# Mutating a minibinder against a Bacteroidales PqqD family protein

The starting design was a 93-residue minibinder that laid a strand along a PqqD family protein from Bacteroidales, with a loop and helices touching nearby surfaces.

Target sequence: MRIRKGFKVQFVGGENIILLQGTYGVDTTKIVSFNDTSLLLWRIYENKEFTSEEIAETLVDEFDIEKELAIKDAVNWIDILIRNRLIEQ

Starting binder: QRLSFLEDLFVENIIPGGASQKERDRRIAINLMKRLGIKDKEKAFETKEKFKEQLKEISEDGSISDELLDFIAMIIFIRALRRALAAKEAAQQ

Backbone model:
């Protein structure tokens, strides 16, 4: 899987954000705000294919956390991005 | 040990409000500014306008209306005021 191209991350008002143009019905525009960890993952993976295992390994390497927690966090991060149509499969 | 990783990843569906929503949002911002001790509210709203200009730079194709950008800038401004108030109140505890 990979992150869709064409999103610009901007620092506005103390937040790292992207604006998503909604489609269909009342779902018009969304704000996605990244914390530091989520932005790190985005910057590492925005231009390459990846798996949940690779993201989990990055989280272990960067934050020295338990592997089981890193897997859970990686799956959750990917799920949020998929639900918001930020990942293409 | 506790690790923070995604707690601020945030998605919000934004539907532009009418004139009454703009008035309510302005009142919310003013009340937060009062609690922060901000005296020059017009100068503080210049910060909100600065956020709007930054958001225009993201809207590369111009598909996001000026009204929607203004509304989003107000949301970001209110969130910034709430963070500042939470920090002030924590420092006073």
């Amino acid at each position: 899987m990979r992150i869709r191209k064409g999103f610009k991350v901007q620092f506005v008002g103390g937040e790292n954000i992207i604006l998503l143009q909604g489609t269909y019905g009342v779902d018009t525009t969304k704000i996605v705000s990244f914390n530091d960890t989520s932005l790190l993952l985005w910057r590492i993976y925005e231009n390459k294919e990846f798996t949940s295992e690779e993201i989990a390994e990055t989280l272990v390497d960067e934050f020295d956390i338990e592997k089981e927690l890193a897997i859970k966090d990686a799956v959750n991060w990917i799920d949020i991005l998929i639900r918001n149509r930020l990942i293409e499969q | 040990q506790r690790l923070s990783f995604l707690e601020d990843l945030f998605v919000e569906n934004i539907i532009p409000g009418g004139a009454s929503q703009k008035e309510r949002d302005r009142r919310i911002a003013i009340n937060l500014m009062k609690r922060l001790g901000i005296k020059d509210k017009e100068k503080a709203f210049e910060t909100k306008e600065k956020f709007k200009e930054q958001l225009k730079e993201i809207s590369e194709d111009g598909s996001i209306s000026d009204e929607l950008l203004d509304f989003i800038a107000m949301i970001i401004f209110i969130r910034a005021l709430r963070r500042a108030l939470a920090a002030k109140e924590a420092a006073q505890q």

The binder's strand made backbone hydrogen bonds with target Thr29 and Ile31, and its N-terminal loop lay near target Asn35 and Asp73. Its second and third helices covered target Val12 and Leu19, while binder Arg79 and Arg83 formed salt bridges with target Glu15.

All structures and binding effects here were computed, not measured in a laboratory. Each mutant was built on and compared with the current lead, initially the starting design. Mutations always refer to the binder.

## Mutant 1

Asp8Ala left predicted binding essentially unchanged, so it was not kept. This loop aspartate had rested against target Asn35, whereas alanine only grazed target Ser33. The carboxylate seemed dispensable.

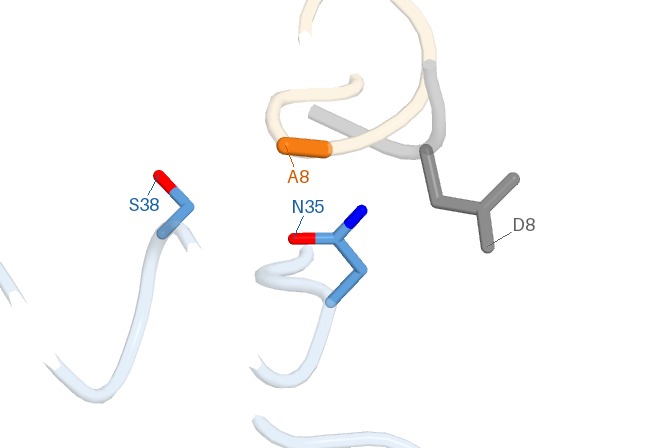
Asp8Ala near target Asn35 and Ser38, with the old side chain gray, the new one orange and target residues blue. In every panel, a dashed line is a polar contact in that particular model; some don't hold up in repeat predictions, and the text doesn't count them.

## Mutant 2

Leu55Arg + Leu68Gln + Arg79Tyr was disfavored by the calculation and dropped. The helical leucines had covered target Val12, Leu19 and Thr29, and their polar replacements found no stable partners. Tyr79 reached target Ile31 and Ser33 but gave up the salt bridge to target Glu15. Either the lost hydrophobic cover or the lost charge could have been responsible.

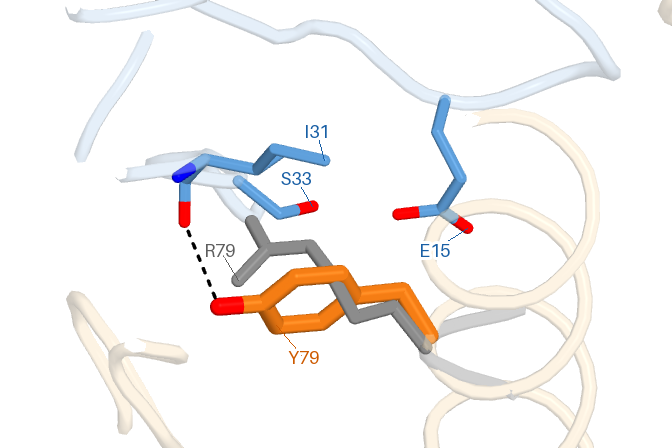
Arg79Tyr with target Glu15, Ile31 and Ser33.

## Mutant 3

Phe5Leu + Val11Lys made little difference to the prediction and was set aside. Loop residue Phe5 had touched target Thr37 and Asp73, but leucine merely brushed target Asn35. On the strand, Lys11 lost valine's contacts with target Lys30 and Asn84. The contacts did not explain why these losses were tolerated.

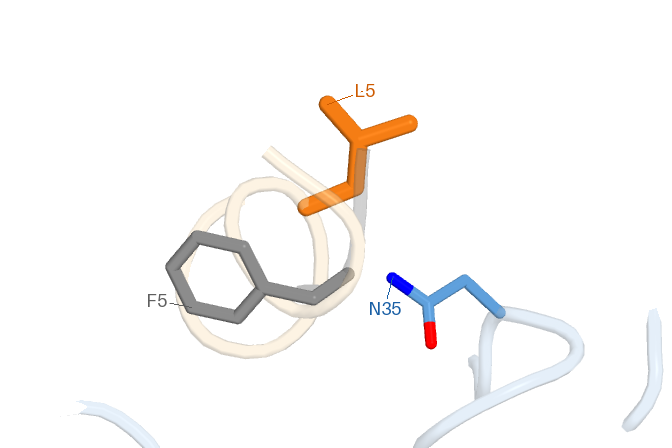
Phe5Leu beside target Asn35.

## Mutant 4

Arg79Glu + Arg83Glu was predicted to weaken binding greatly and was rejected. Both third-helix arginines had paired with target Glu15, and Arg83 had also hydrogen-bonded to the backbone of target Gly13. The mutant could not be placed reliably on the target, plausibly because attraction to that glutamate had become repulsion.

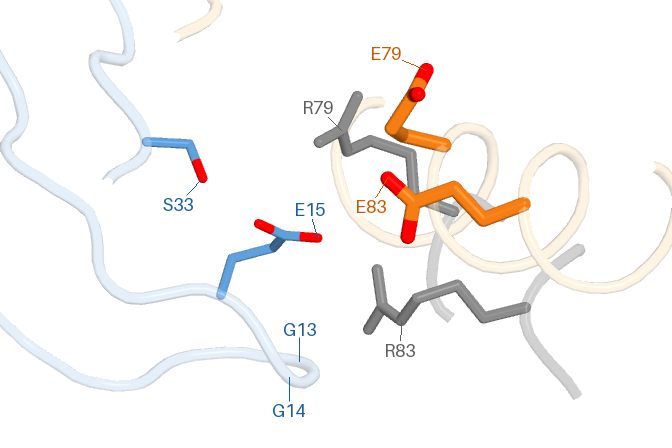
Arg79Glu and Arg83Glu with target Gly13, Gly14, Glu15 and Ser33.

## Mutant 5

The calculation was indifferent to Glu7Asp, and the current lead stayed. This loop glutamate had only skimmed target Asn35, and the shorter aspartate made no lasting contact, so there was apparently little to lose.

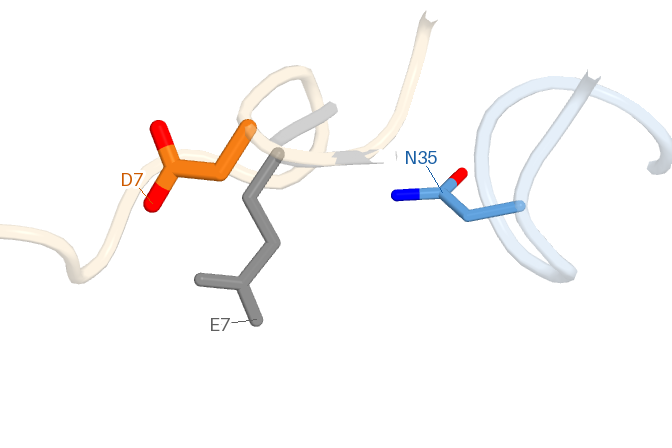
Glu7Asp near target Asn35.

## Mutant 6

Glu12Lys was favored by the calculation and became the current lead. Either residue formed the same backbone pairing with target Ile31. Elsewhere, binder Val11 gained target Val32, and binder Ile76 replaced Ile72 against target Ile31. Lysine formed no salt bridge, so the direct contacts left the gain unexplained, though a better charge match to the acidic target was possible.

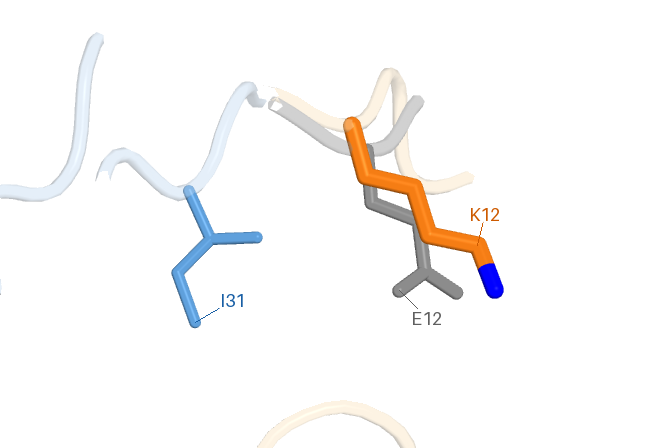
Glu12Lys beside target Ile31.

## Mutant 7

Val11His + Lys12Leu + Phe51Leu weakened predicted binding and was discarded. His11 touched target Lys30 in place of Val32 and Asn84, and Leu12 lost the backbone pairing with target Ile31. In the second helix, Leu51 kept target Val12 but lost Gly13. The binder also shifted, suggesting a disturbed strand pairing that could not be pinned on one mutation.

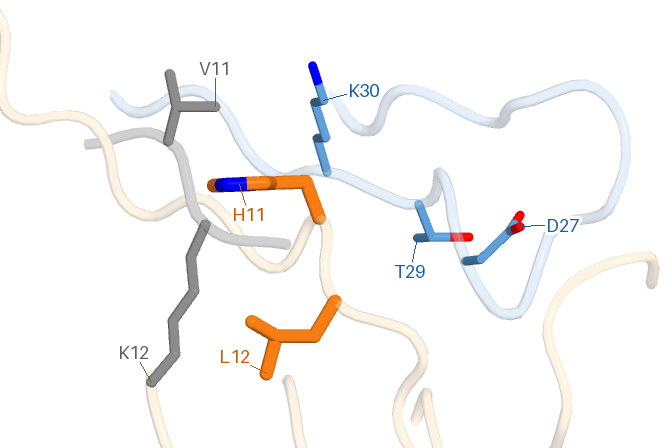
Val11His and Lys12Leu with target Asp27, Thr29 and Lys30.

## Mutant 8

Arg2Tyr + Ser59Gln + Leu68Ile was predicted to strengthen binding, and all three were carried forward. Arg2 had leaned on target Leu69, while tyrosine lay against target Thr37, Phe63 and Ile65 and hydrogen-bonded to target Asp73. Position 59 stayed out of contact, and Ile68 still touched target Thr29. A ring with a hydroxyl suited that partly greasy, partly acidic patch, making Tyr2 the likeliest contributor, though it was not tested alone.

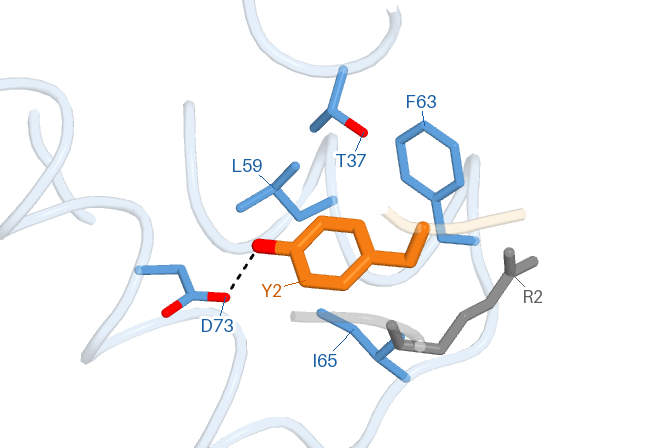
Arg2Tyr with target Thr37, Leu59, Phe63, Ile65 and Asp73.

## Mutant 9

Glu42Asp had no appreciable predicted effect and was not retained. Neither acid engaged the target from this second-helix position. A new salt bridge between binder Glu60 and target Lys8 brought no evident benefit.

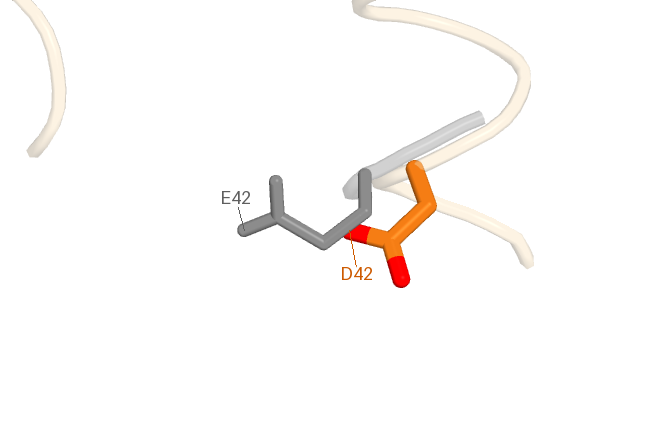
Glu42Asp, with no target residue close enough to draw.

## Mutant 10

Tyr2Phe + Phe5Thr + Gln54Glu was neither favored nor disfavored, leaving the current lead in place. Phe2 kept target Ile65 but lacked the hydroxyl that had bonded to target Asp73. Thr5 exchanged contacts with target Ser38, Trp77 and Ile80 for backbone hydrogen bonds to target Asn35 and Asp73. Position 54 stayed against target Val12. The loop's gains may have offset its losses.

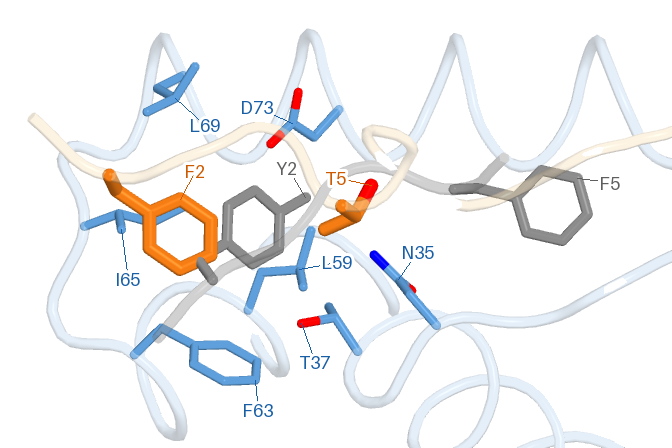
Tyr2Phe and Phe5Thr with target Asn35, Thr37, Phe63, Ile65 and Asp73.

## Mutant 11

The calculation favored Asp8Ala + Phe51Val, which became the current lead. Asp8 had hardly reached target Ser33, but Ala8 made a main-chain hydrogen bond with target Asn35, and binder Glu7 also bonded to that residue. Val51 only grazed target Val12 and Gly13, where phenylalanine had sat snugly. Since Asp8Ala alone had been neutral earlier, the gain may have depended on Val51 or on the mutations adopted in between.

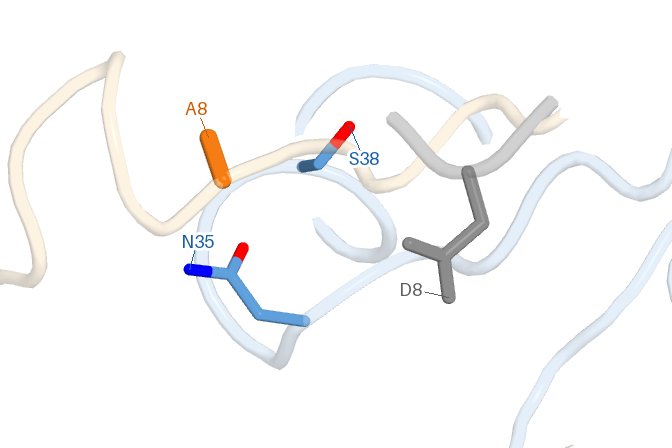
Asp8Ala with target Asn35 and Ser38.

## Mutant 12

Tyr2Phe + Phe5Ala + Ile68Gly was predicted to weaken binding and was not adopted. Phe2 retained only target Ile65, and Ala5 touched target Thr37 instead of Asp73, Asn76 and Ile80. Gly68 lost target Asp27 and Thr29, and glycine also tends to loosen helices. Binder Ala8's bond to target Asn35 vanished too, so the cost may have been cumulative.

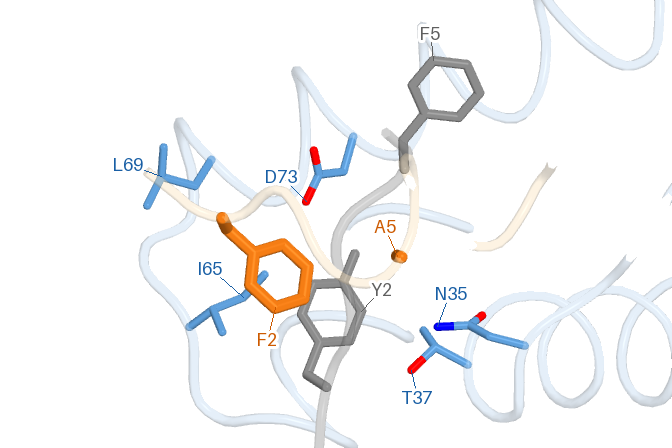
Tyr2Phe and Phe5Ala with target Asn35, Thr37, Ile65 and Asp73.

## Mutant 13

Ala8Gln + Ile68Arg + Ala80Thr was disfavored, and the current lead stood. Gln8 lost the backbone bond to target Asn35, and neighboring binder Leu9 left target Ser38 and Trp77. Arg68 traded contact with target Asp27 and Thr29 for a hydrogen bond to the backbone of target Thr28. Thr80 bonded to target Gly13, which alanine had only brushed. These new polar links apparently failed to repay the losses.

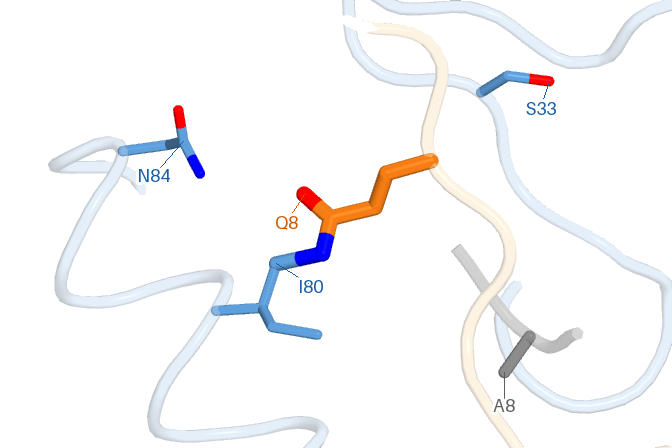
Ala8Gln with target Ser33, Ile80 and Asn84.

## Mutant 14

Ile76Ala was strongly disfavored by the calculation and rejected. From the third helix, isoleucine had nestled against target Gly13 and Ile31, whereas alanine scarcely reached target Gly13 and Glu15. Binder Arg83's hydrogen bond also moved from target Gly13 to Gly14. This single mutation isolated the importance of Ile76, whose branched hydrophobic side chain probably filled space that a methyl group could not.

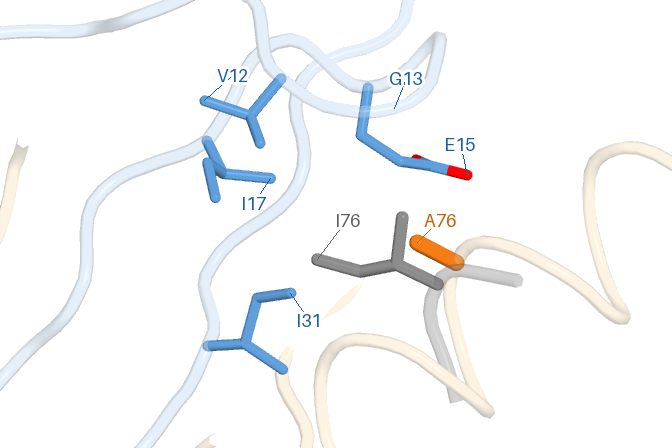
Ile76Ala with target Val12, Gly13, Glu15, Ile17 and Ile31.

## Mutant 15

Predicted binding weakened sharply with Phe5Met + Ile76Tyr + Arg79Asp, which was dropped. Met5 kept target Asp73 and swapped Asn76 and Ile80 for Thr37, Leu41 and Trp77. Tyr76 added target Glu15 and Ile17 to isoleucine's contacts, but Asp79 lost the salt bridge to target Glu15. Charge repulsion was a plausible cause, as in mutant 4, although the bulky tyrosine may also have crowded the site.

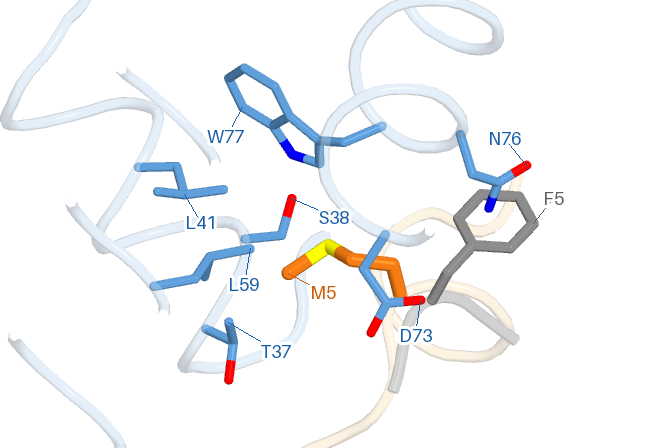
Phe5Met with target Thr37, Leu41, Asp73, Asn76 and Trp77.

## Mutant 16

Asn13Glu + Ile14Val + Ile15Arg strengthened predicted binding and became the current lead. On the strand, Asn13 had touched only target Lys30. Glutamate kept that contact, reached target Gly22, and hydrogen-bonded to target Thr23 and Thr28. Val14 preserved the backbone pairing with target Thr29, and Arg15 met target Thr28 where isoleucine had been free. A longer acceptor beside threonine hydroxyls and a lysine made chemical sense, but its share was not isolated.

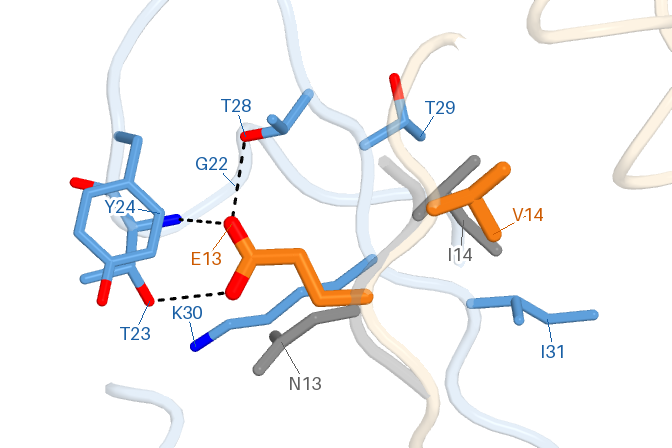
Asn13Glu and Ile14Val with target Gly22, Thr23, Thr28, Thr29 and Lys30.

## Mutant 17

Pro16Ala was neutral in the calculation and was not kept. The loop proline had just brushed target Asp27, and alanine made no persistent contact, consistent with a peripheral position.

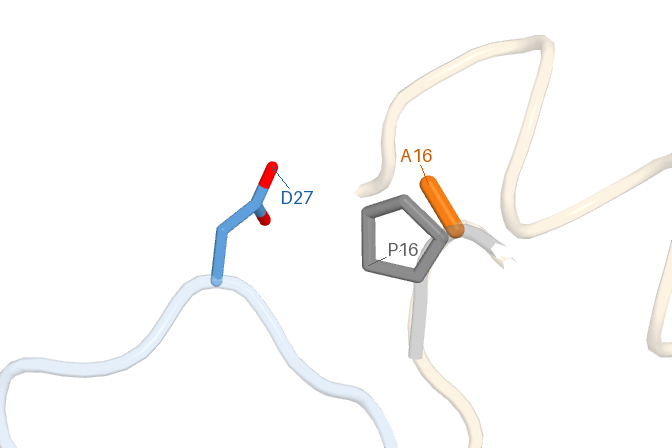
Pro16Ala near target Asp27.

## Mutant 18

The calculation disfavored Val51Tyr + Glu89Leu, so neither was retained. Tyr51 sat more fully against target Val12 and Gly13 than valine had, while third-helix position 89 stayed off the target. Binder Ile58 lost target Val12 and binder Ile76 lost target Glu15. The ring may have displaced useful contacts, but an indirect effect of Leu89 remained possible.

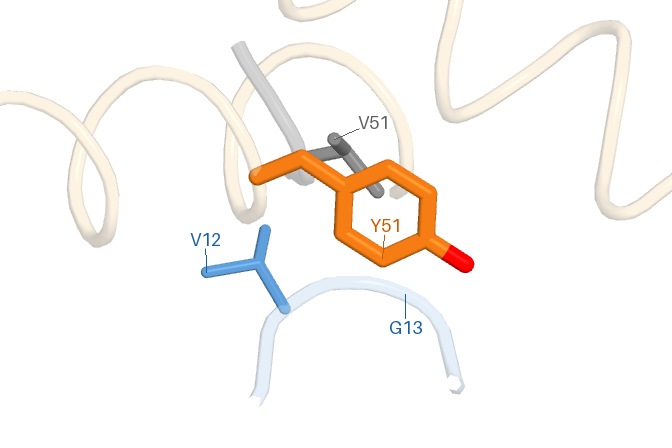
Val51Tyr with target Val12 and Gly13.

## The final design and what the target wants

Mutant 16 was the best overall, with a confidently modelled interface and much stronger predicted binding than the start. It carried Arg2Tyr + Asp8Ala + Glu12Lys + Asn13Glu + Ile14Val + Ile15Arg + Phe51Val + Ser59Gln + Leu68Ile.

Final binder: QYLSFLEALFVKEVRPGGASQKERDRRIAINLMKRLGIKDKEKAFETKEKVKEQLKEIQEDGSISDEILDFIAMIIFIRALRRALAAKEAAQQ

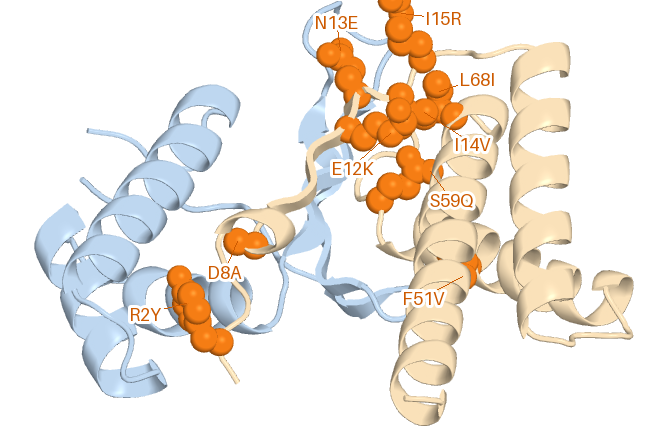
The final complex, with the target pale blue, the binder pale orange and side chains differing from the start as orange spheres.

The predictions favored a binder strand paired with target Thr29, Ile31 and Ser33, with lysine preferred to glutamate at binder position 12. On the third helix, they favored a substantial hydrophobic side chain, Ile76, against target Gly13 and Ile31, and positive charges at 79 and 83 facing target Glu15. Binder Leu9 against target Phe34, Trp77 and Ile80, and Leu55 against target Val12, supplied further hydrophobic contact.

With less certainty, because they arrived in combinations, the predictions favored binder Tyr2 between target Phe63, Ile65 and Asp73, Glu13 beside target Thr23 and Thr28, and small residues at 8 and 51. The clearest things to avoid were shrinking binder Ile76 to alanine and placing acids opposite target Glu15. Mutants with a polar residue or glycine at binder position 68 were also disfavored, although each carried other changes.